# Side-chain replacements in a nanobody designed against a glyoxalase

Target, a glyoxalase from Alphaproteobacteria: MLGTIDTIRLFVFDLKKSIPFYTDVLGNEPAFQDEDCAIFQSGTVKLMLERVLPDDADEEEMVGRFTGISFAVQDIRKAFAELQARKVQFDGRPEIQPWGGALAHFFDPDGNVLTLVQYPTPD

Starting nanobody: QVQLVETGGGLVQAGGSLRLSCAASGNISSVQRMGWYRQAPGKQRELVAAISIADYTYYADSVQGRFTISRDNAKNAVYLQMNSLTPEDTAVYFCNALKFDSGGGFTDYRYWGQGTQVTVSS

In silico complex, binder last:
């Protein structure tokens, strides 16, 4: 019935600010961009930055939210330090979770919240 | 729990200027965005200007070039400098903060001030 997850949409006010940020933290240029969107390939999933006008009373509230997007890392403390050195702002330092992994939350230029996740190492 | 207090509203002649201030207090860590909204009678509340956690600024087209949002982190305050005012700018102006709270189940909270009236006479 459903296929695979194809695209995750992330809403931003200004692609000129957002594209350099995501290019830097993802390590890749957009695969596609125009005046309204930019698409980064992340494995088999597309991360699509979609421009929203501040004047749009219904859509502006979609910018600067907790997105629920998590990026897996092998060493969350190292990733945290590297991103901090790039001036990425975090909600706090990495914290161990009850399920054994670790999370750290960071902000993009618009205040969207994304997450680093480190899973417990399998034996 | 963030408290926001607006000041600086009032009556001004068309072409004049006002500066609004919003003082934030309480737990103000991880505020993703602060902004000014306005609501005229019978109209929807609309975003006027915003400043992100990264200090990027955004403006509605109707105020671009006339209004400037700024932040003073030492005072936990956000300002809206409003120049070249017209009667169409008459509204109640609200300060807003969007705050992330990871301890409460990874939720975003919106906090609002009480509003300050701006009236621009022709």
């Amino acid at each position: 019935m459903l296929g695979t997850i194809d695209t995750i949409r992330l809403f931003v006010f200004d692609l000129k600010k957002s594209i350099p940020f995501y290019t830097d933290v993802l390590g890749n240029e957009p695969a596609f961009q125009d005046e309204d969107c930019a698409i980064f390939q992340s494995g088999t999933v597309k991360l699509m930055l979609e421009r929203v006008l501040p004047d749009d009373a219904d859509e502006e509230e979609m910018v600067g939210r907790f997105t629920g997007i998590s990026f897996a890392v092998q060493d969350i403390r190292k990733a945290f330090a590297e991103l901090q050195a790039r001036k990425v702002q975090f909600d706090g330092r990495p914290e161990i979770q009850p399920w054994g992994g670790a999370l750290a939350h960071f902000f993009d230029p618009d205040g969207n919240v994304l997450t680093l996740v480190q899973y417990p190492t399998p034996d | 729990q963030v408290q926001l207090v607006e000041t600086g509203g009032g009556l001004v002649q068309a072409g004049g200027s006002l500066r609004l201030s919003c003082a934030a207090s309480g737990n103000i860590s991880s505020v993703q965005r602060m902004g000014w909204y306005r609501q005229a009678p019978g109209k929807q509340r609309e975003l006027v200007a915003a400043i992100s956690i990264a200090d990027y600024t955004y403006y509605a087209d109707s105020v671009q070039g006339r209004f400037t949002i700024s932040r003073d982190n030492a005072k936990n305050a956000v300002y809206l400098q409003m120049n070249s005012l017209t009667p169409e700018d008459t509204a109640v102006y609200f300060c807003n903060a969007l705050k992330f709270d990871s301890g409460g189940g990874f939720t975003d909270y919106r906090y609002w001030g009480q509003g300050t009236q701006v009236t621009v006479s022709s």

The site combined a hydrophobic patch (target F66, F107, V113) with a largely loop-borne rim (target F13, E60, G64, R65, D91, P109, D110). Numbering is sequential along each chain, not an antibody scheme, and replacements always refer to the binder. All structures and effects on binding were computed, not measured. Each mutant was built from and compared with the incumbent, the best design up to that point.

## 1. Q32N

In CDR1, Q32 hydrogen-bonded to the backbone of target G64 and G111 and packed against target F107, G111 and V113. The mutant came out ahead in the prediction and became the incumbent. N32 kept both bonds while giving up target V113, and binder S30 and I53 also lost contacts. The shorter amide may have held the same bonds with less conformational freedom.

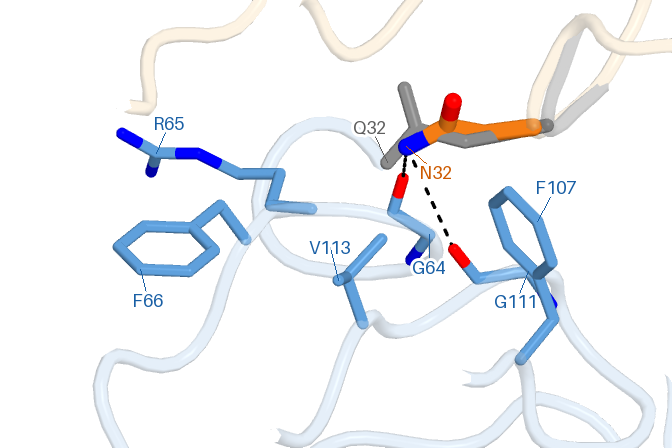
Q32N near target G64, F107 and G111, with the old side chain gray, the new one orange and target residues blue. Only one of the repeated predictions is pictured each time, with dashes for its possible hydrogen bonds; some don't hold up in repeat predictions, and the text doesn't count them.

## 2. Y56K, L98R, F100M

Y56 (CDR2) lay against target K17 and P109. In CDR3, L98 touched target G64 and R65, and F100 contacted target F66, D91, H105 and V113. Predicted binding was sharply reduced, and no reliable pose emerged. Two aromatic rings were gone and positive charges had been introduced near target K17 and R65, any of which could have contributed.

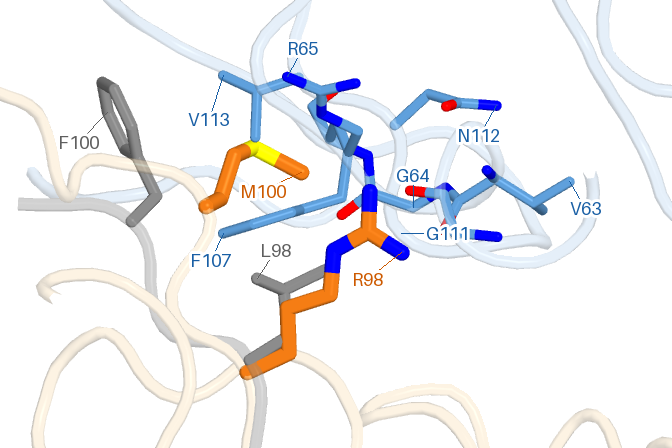
F100M and L98R on the incumbent's pose, near target G64, R65 and V113.

## 3. I53L, A54S, Y56F

Within CDR2, I53 rested on target F107, A54 grazed target Q89 and P109, and Y56 met target K17 and P109. The predicted effect was strongly negative. The nanobody docked differently, with F56 against target F80 and F90–R93, and L53 without a stable partner. Together, these conservative replacements apparently disturbed the loop's fit.

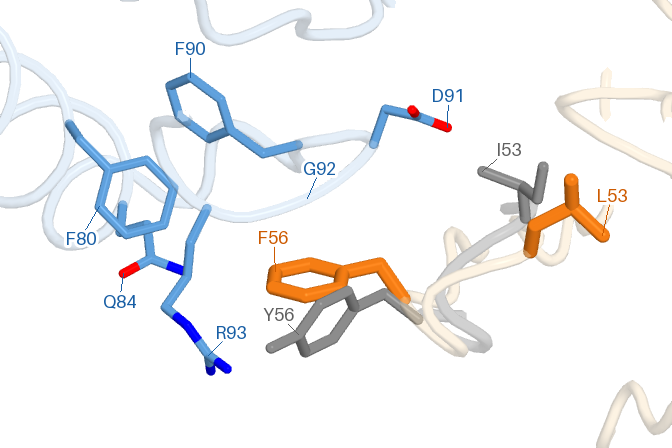
Y56F and I53L near target F80, F90 and R93, with the incumbent laid onto the mutant's pose.

## 4. S52A

S52 in CDR2 hydrogen-bonded to the backbone of target P109 and touched target D110. Predicted binding was essentially unchanged, and the incumbent stayed. A52 lost the bond but kept the packing, suggesting that the hydroxyl was dispensable.

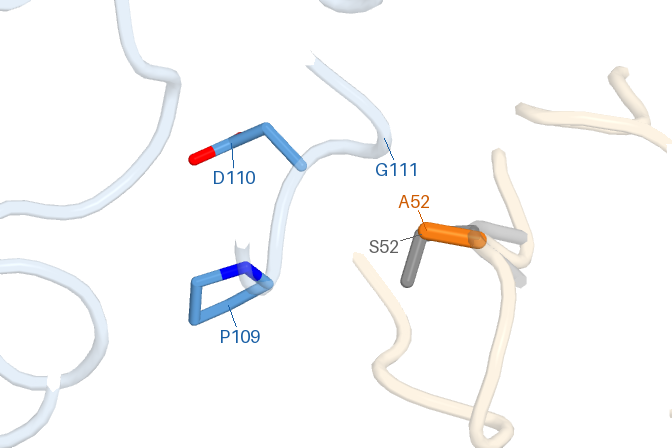
S52A beside target P109 and D110.

## 5. R33W

R33 in CDR1 formed a salt bridge with target E60, bonded to the backbone of target E60 and V63, and lay on target F13. This mutant came out far behind in the prediction. The pose shifted, W33 packed on target F107, and binder N32 lost its bonds to the target backbone. Tryptophan presumably could not replace arginine's charge and multiple hydrogen-bond donors.

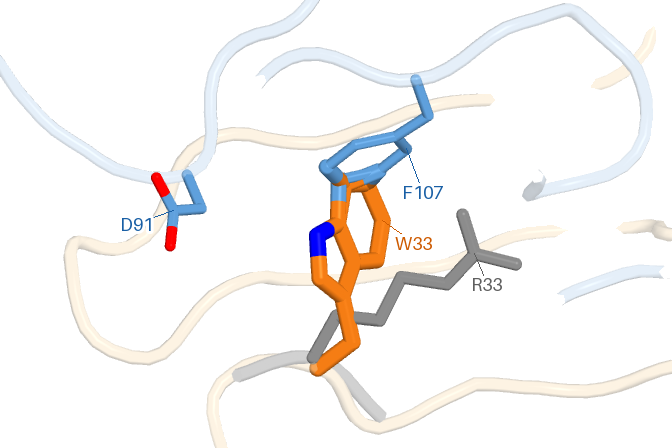
R33W near target D91 and F107, with the incumbent laid onto the mutant's pose.

## 6. I53Q, A54T, L98V

I53 contacted target F107, A54 skimmed target Q89 and P109, and L98 met target G64 and R65. The predicted effect was large and negative, with the docking left uncertain. A polar amide probably suited the target's phenyl ring poorly, although the two new β-branched residues could also have interfered.

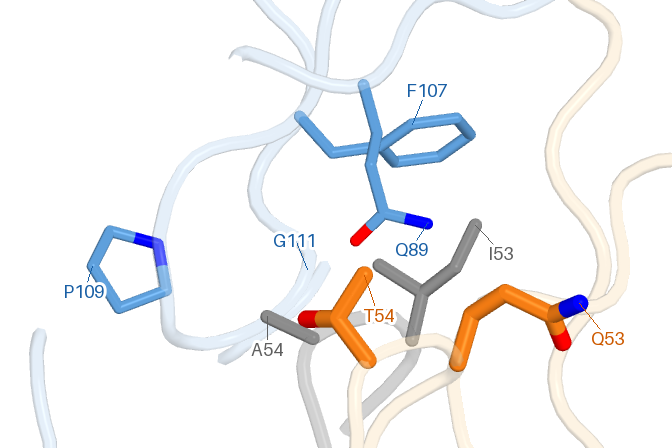
I53Q and A54T on the incumbent's pose, near target Q89, F107 and P109.

## 7. S102I

The CDR3 residue S102 hydrogen-bonded to target D91. Predicted binding was greatly reduced, and the mutant could not be placed with confidence. A small hydroxyl-bearing residue probably suited the neighboring carboxylate better than a hydrophobic one did.

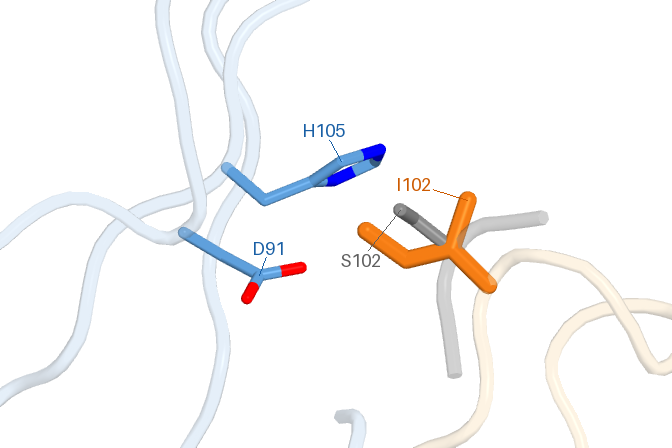
S102I beside target D91 and H105.

## 8. D108N

Binder D108, in CDR3, packed against target R65 and F66 and bonded to the latter's backbone. The mutant fell far behind in the prediction and yielded no dependable pose. Asparagine has nearly the same shape, so the negative charge likely mattered, both beside target R65 and in accepting the backbone bond.

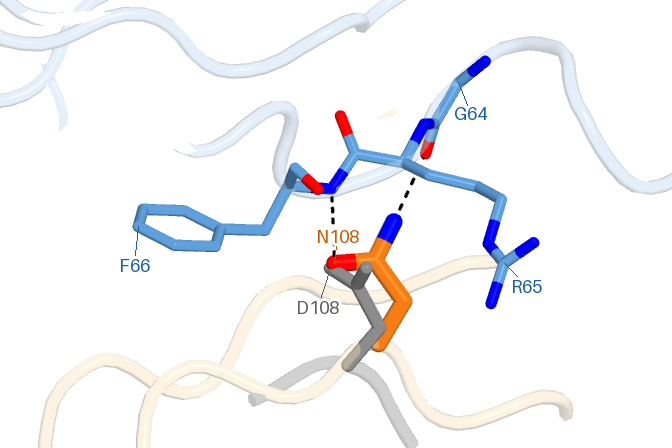
D108N beside target R65 and F66.

## 9. S52A, L98I, F106G

S52 bonded to the backbone of target P109, L98 touched target G64 and R65, and F106 (CDR3) lay against target F66, L103 and H105. Predicted binding was improved, and all three replacements entered the incumbent. A52 still touched target D110, while I98 and G106 made only marginal contact. Binder L47 and I53 gained packing on target F13 and Q89, respectively. Because S52A alone had been neutral, the gain probably involved CDR3, but the contacts did not clearly explain it.

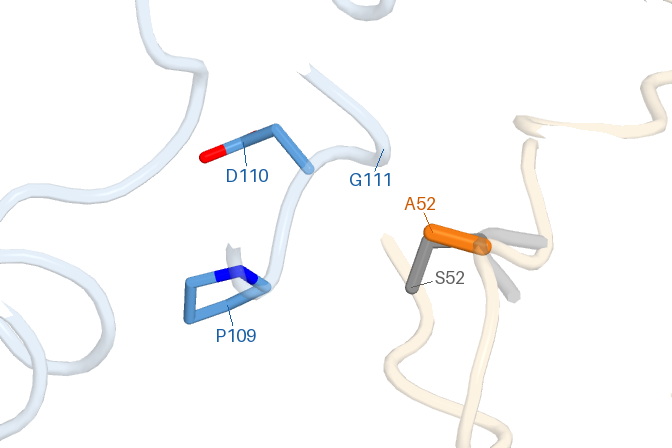
S52A beside target P109, D110 and G111.

## 10. N32H, Y56F, S102G

N32 bonded to the backbone of target G64 and G111, Y56 rested on target K17 and P109, and S102 by now only brushed target D91 and H105. The predicted effect was strongly negative. H32 kept the bond to target G111 but lost that to G64, while F56 and G102 retained the earlier contacts. The missing bond was one possible cause, as was added CDR3 flexibility.

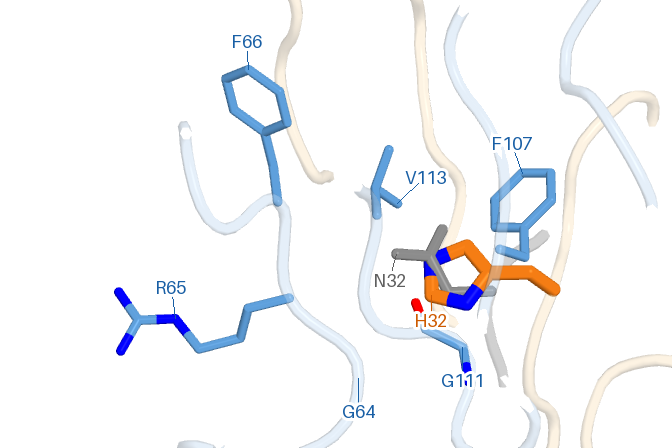
N32H near target G64, F107 and G111.

## 11. Y56F, Y59G, G105R

Y56 packed on target K17 and P109, whereas Y59 (CDR2) and G105 (CDR3) only grazed target P54 and F66, respectively. The mutant came out behind in the prediction. All three positions kept their contacts, but binder D108 lost its packing on target F66, and binder D61 approached the like-charged target D55. New hydrogen bonds elsewhere evidently did not compensate, and the responsible replacement remained unclear.

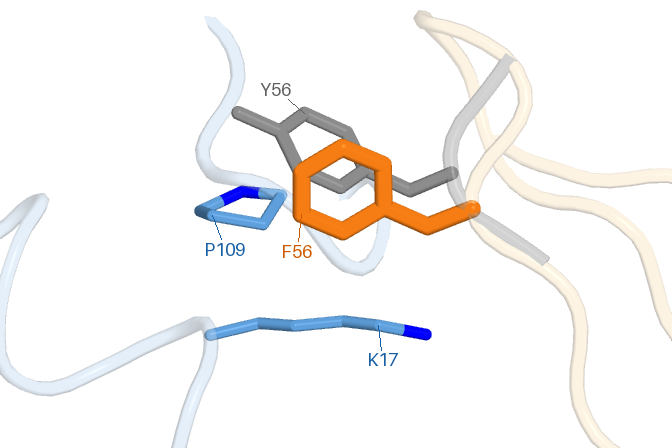
Y56F beside target K17 and P109.

## 12. A52G, Y58E, G105R

A52 touched target D110, and G105 skimmed target F66. In CDR2, Y58 covered target F13, D14, K17 and D110 and bonded to the backbone of target P109. Predicted binding was severely reduced, with no credible pose. Y58E was the likeliest cause, since it exchanged a broad ring for a negative charge near two target aspartates, but it was not tested alone.

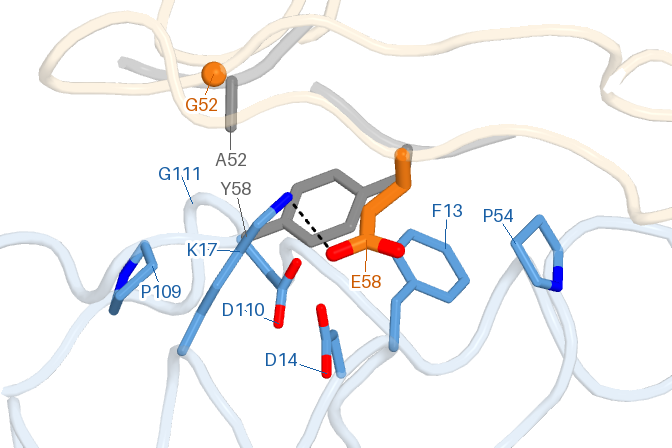
Y58E and A52G near target F13, D14 and D110.

## 13. Y59F, F100P, G105L

Y59 and G105 made slight contact with target P54 and F66, respectively, while F100 sat among target F66, D91, H105 and V113. This combination came out far behind in the prediction, without a well-defined complex. Proline removed the phenyl ring and constrained the CDR3 backbone, which plausibly mattered more than the two peripheral replacements.

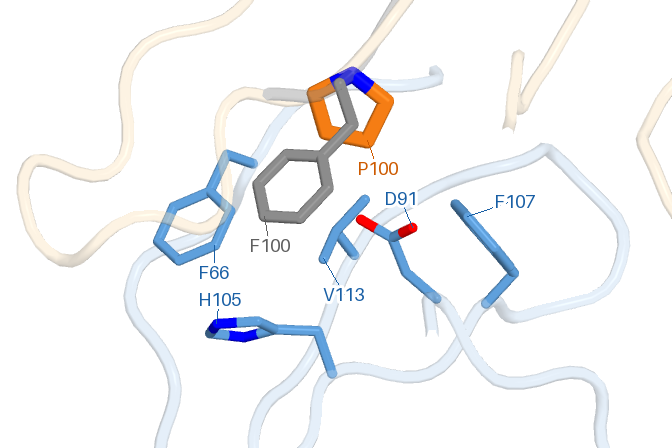
F100P among target F66, H105 and V113.

## 14. F100Y

F100 packed against target F66, D91, H105 and V113. Adding a hydroxyl had a large negative predicted effect. Y100 gained a hydrogen bond to target D91 and contact with target F107 but lost target H105, and binder I53 lost target Q89. The site appeared to fit a plain phenyl ring closely, and the new bond may not have repaid the cost of accommodating a polar group.

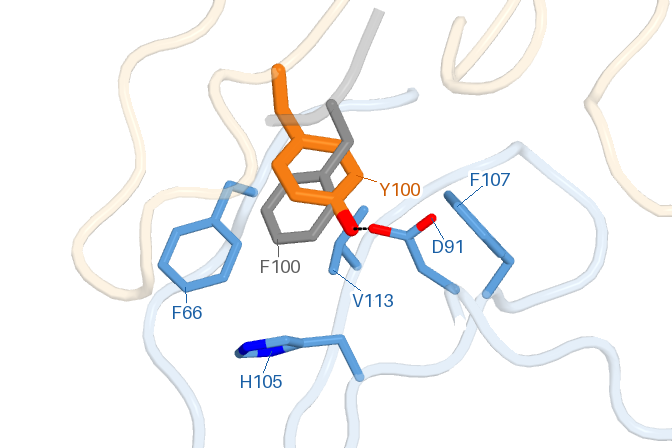
F100Y among target F66, D91, H105 and F107.

## 15. A52S, T107I, R110D

A52 touched target D110. In CDR3, T107 grazed target F66, and R110 lay against target E61 and close to the like-charged target R65. Predicted binding was improved, and this mutant became the incumbent. Binder D110 formed a salt bridge with target R65, S52 restored its bond to the backbone of target P109, and I107 had no persistent contact. Binder I98 gained packing on target R65, while I53 and Y58 lost some. Turning repulsion into attraction was the most plausible benefit, although R110D was not isolated.

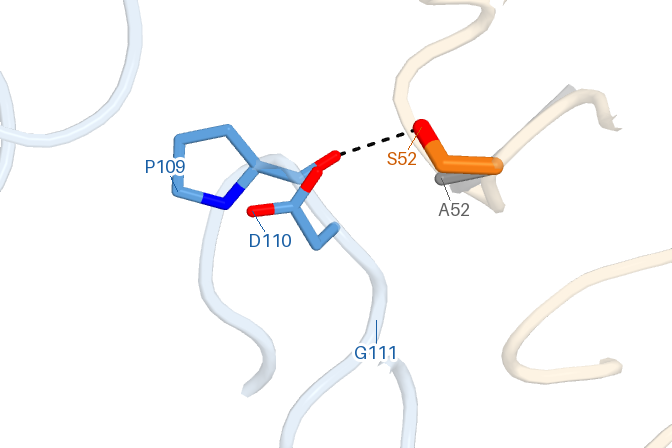
A52S beside target P109 and D110.

## 16. S30A, S102V, D108P

S30 (CDR1) lightly touched target F107, and S102 brushed target D91 and H105. Binder D108 packed on target R65 and F66 and bonded to the latter's backbone. The mutant ended far behind in the prediction, its placement unresolved. Positions 102 and 108 had each been sensitive to a single replacement, so losing either polar group might have sufficed.

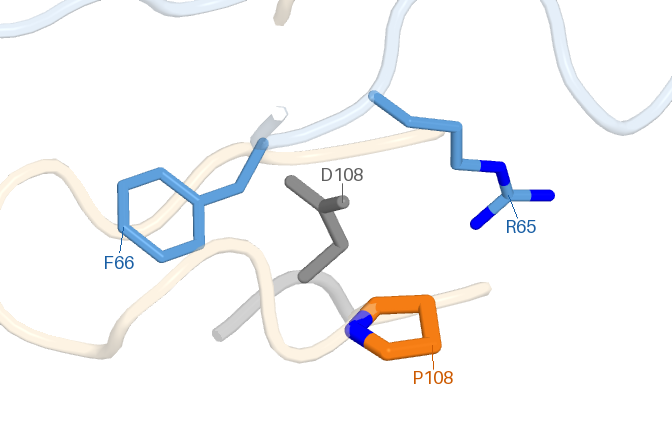
D108P on the incumbent's pose, beside target R65 and F66.

## 17. N32V, Y58F, D108K

N32 bonded to the backbone of target G64 and G111, Y58 touched target F13 and bonded to target D110, and binder D108 engaged target R65 and F66. The predicted effect was strongly negative, and no trustworthy pose was found. Each replacement removed a hydrogen-bonding group, and K108 would also have repelled target R65, so the damage was probably shared.

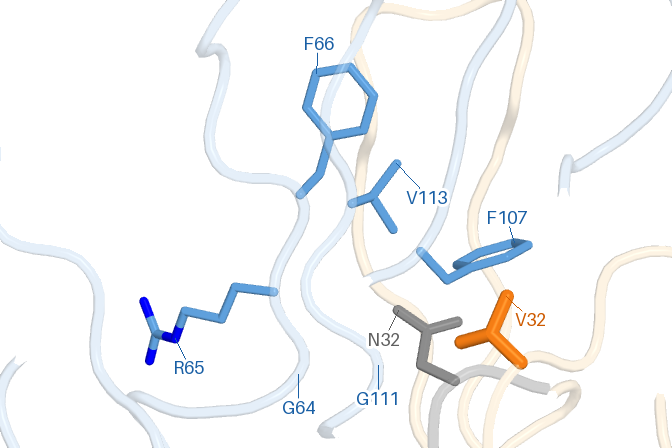
N32V near target G64, F107 and G111.

## Final design and what the predictions favor

Mutant 15 was the best overall and came out far ahead of the starting nanobody in the prediction. It carried Q32N, L98I, F106G, T107I and R110D, with serine restored at position 52.

Final sequence: QVQLVETGGGLVQAGGSLRLSCAASGNISSVNRMGWYRQAPGKQRELVAAISIADYTYYADSVQGRFTISRDNAKNAVYLQMNSLTPEDTAVYFCNAIKFDSGGGGIDYDYWGQGTQVTVSS

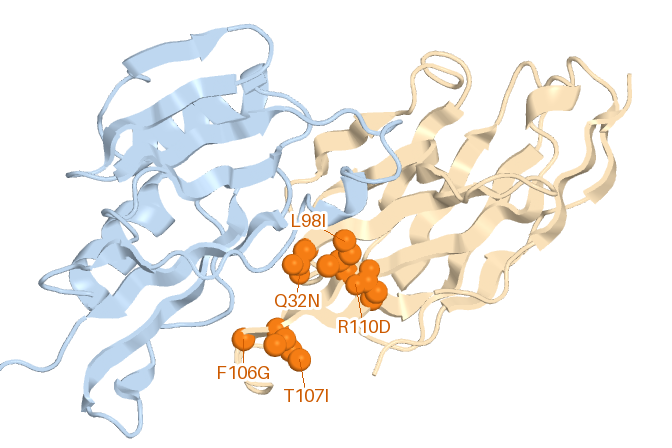
The final complex, with the target pale blue, the binder pale orange and side chains differing from the start as orange spheres.

The predictions favored a short amide at binder position 32 for the backbone of target G64 and G111, arginine at 33 for target E60, and phenylalanine at 100 against target F66, H105 and V113. They also favored serine at 102 near target D91 and aspartate at 108 beside target R65. Less directly, from combined replacements, they supported a second aspartate at 110, isoleucine at 53 against target F107, and tyrosines at 56 and 58 along target P109, F13 and D110. Position 52 accepted serine or alanine, and 106 did not need a ring.

The features to avoid were positive charge facing target R65, loss of the charges at binder 33 and 108, a hydroxyl on the ring at 100, and hydrophobic bulk at 102.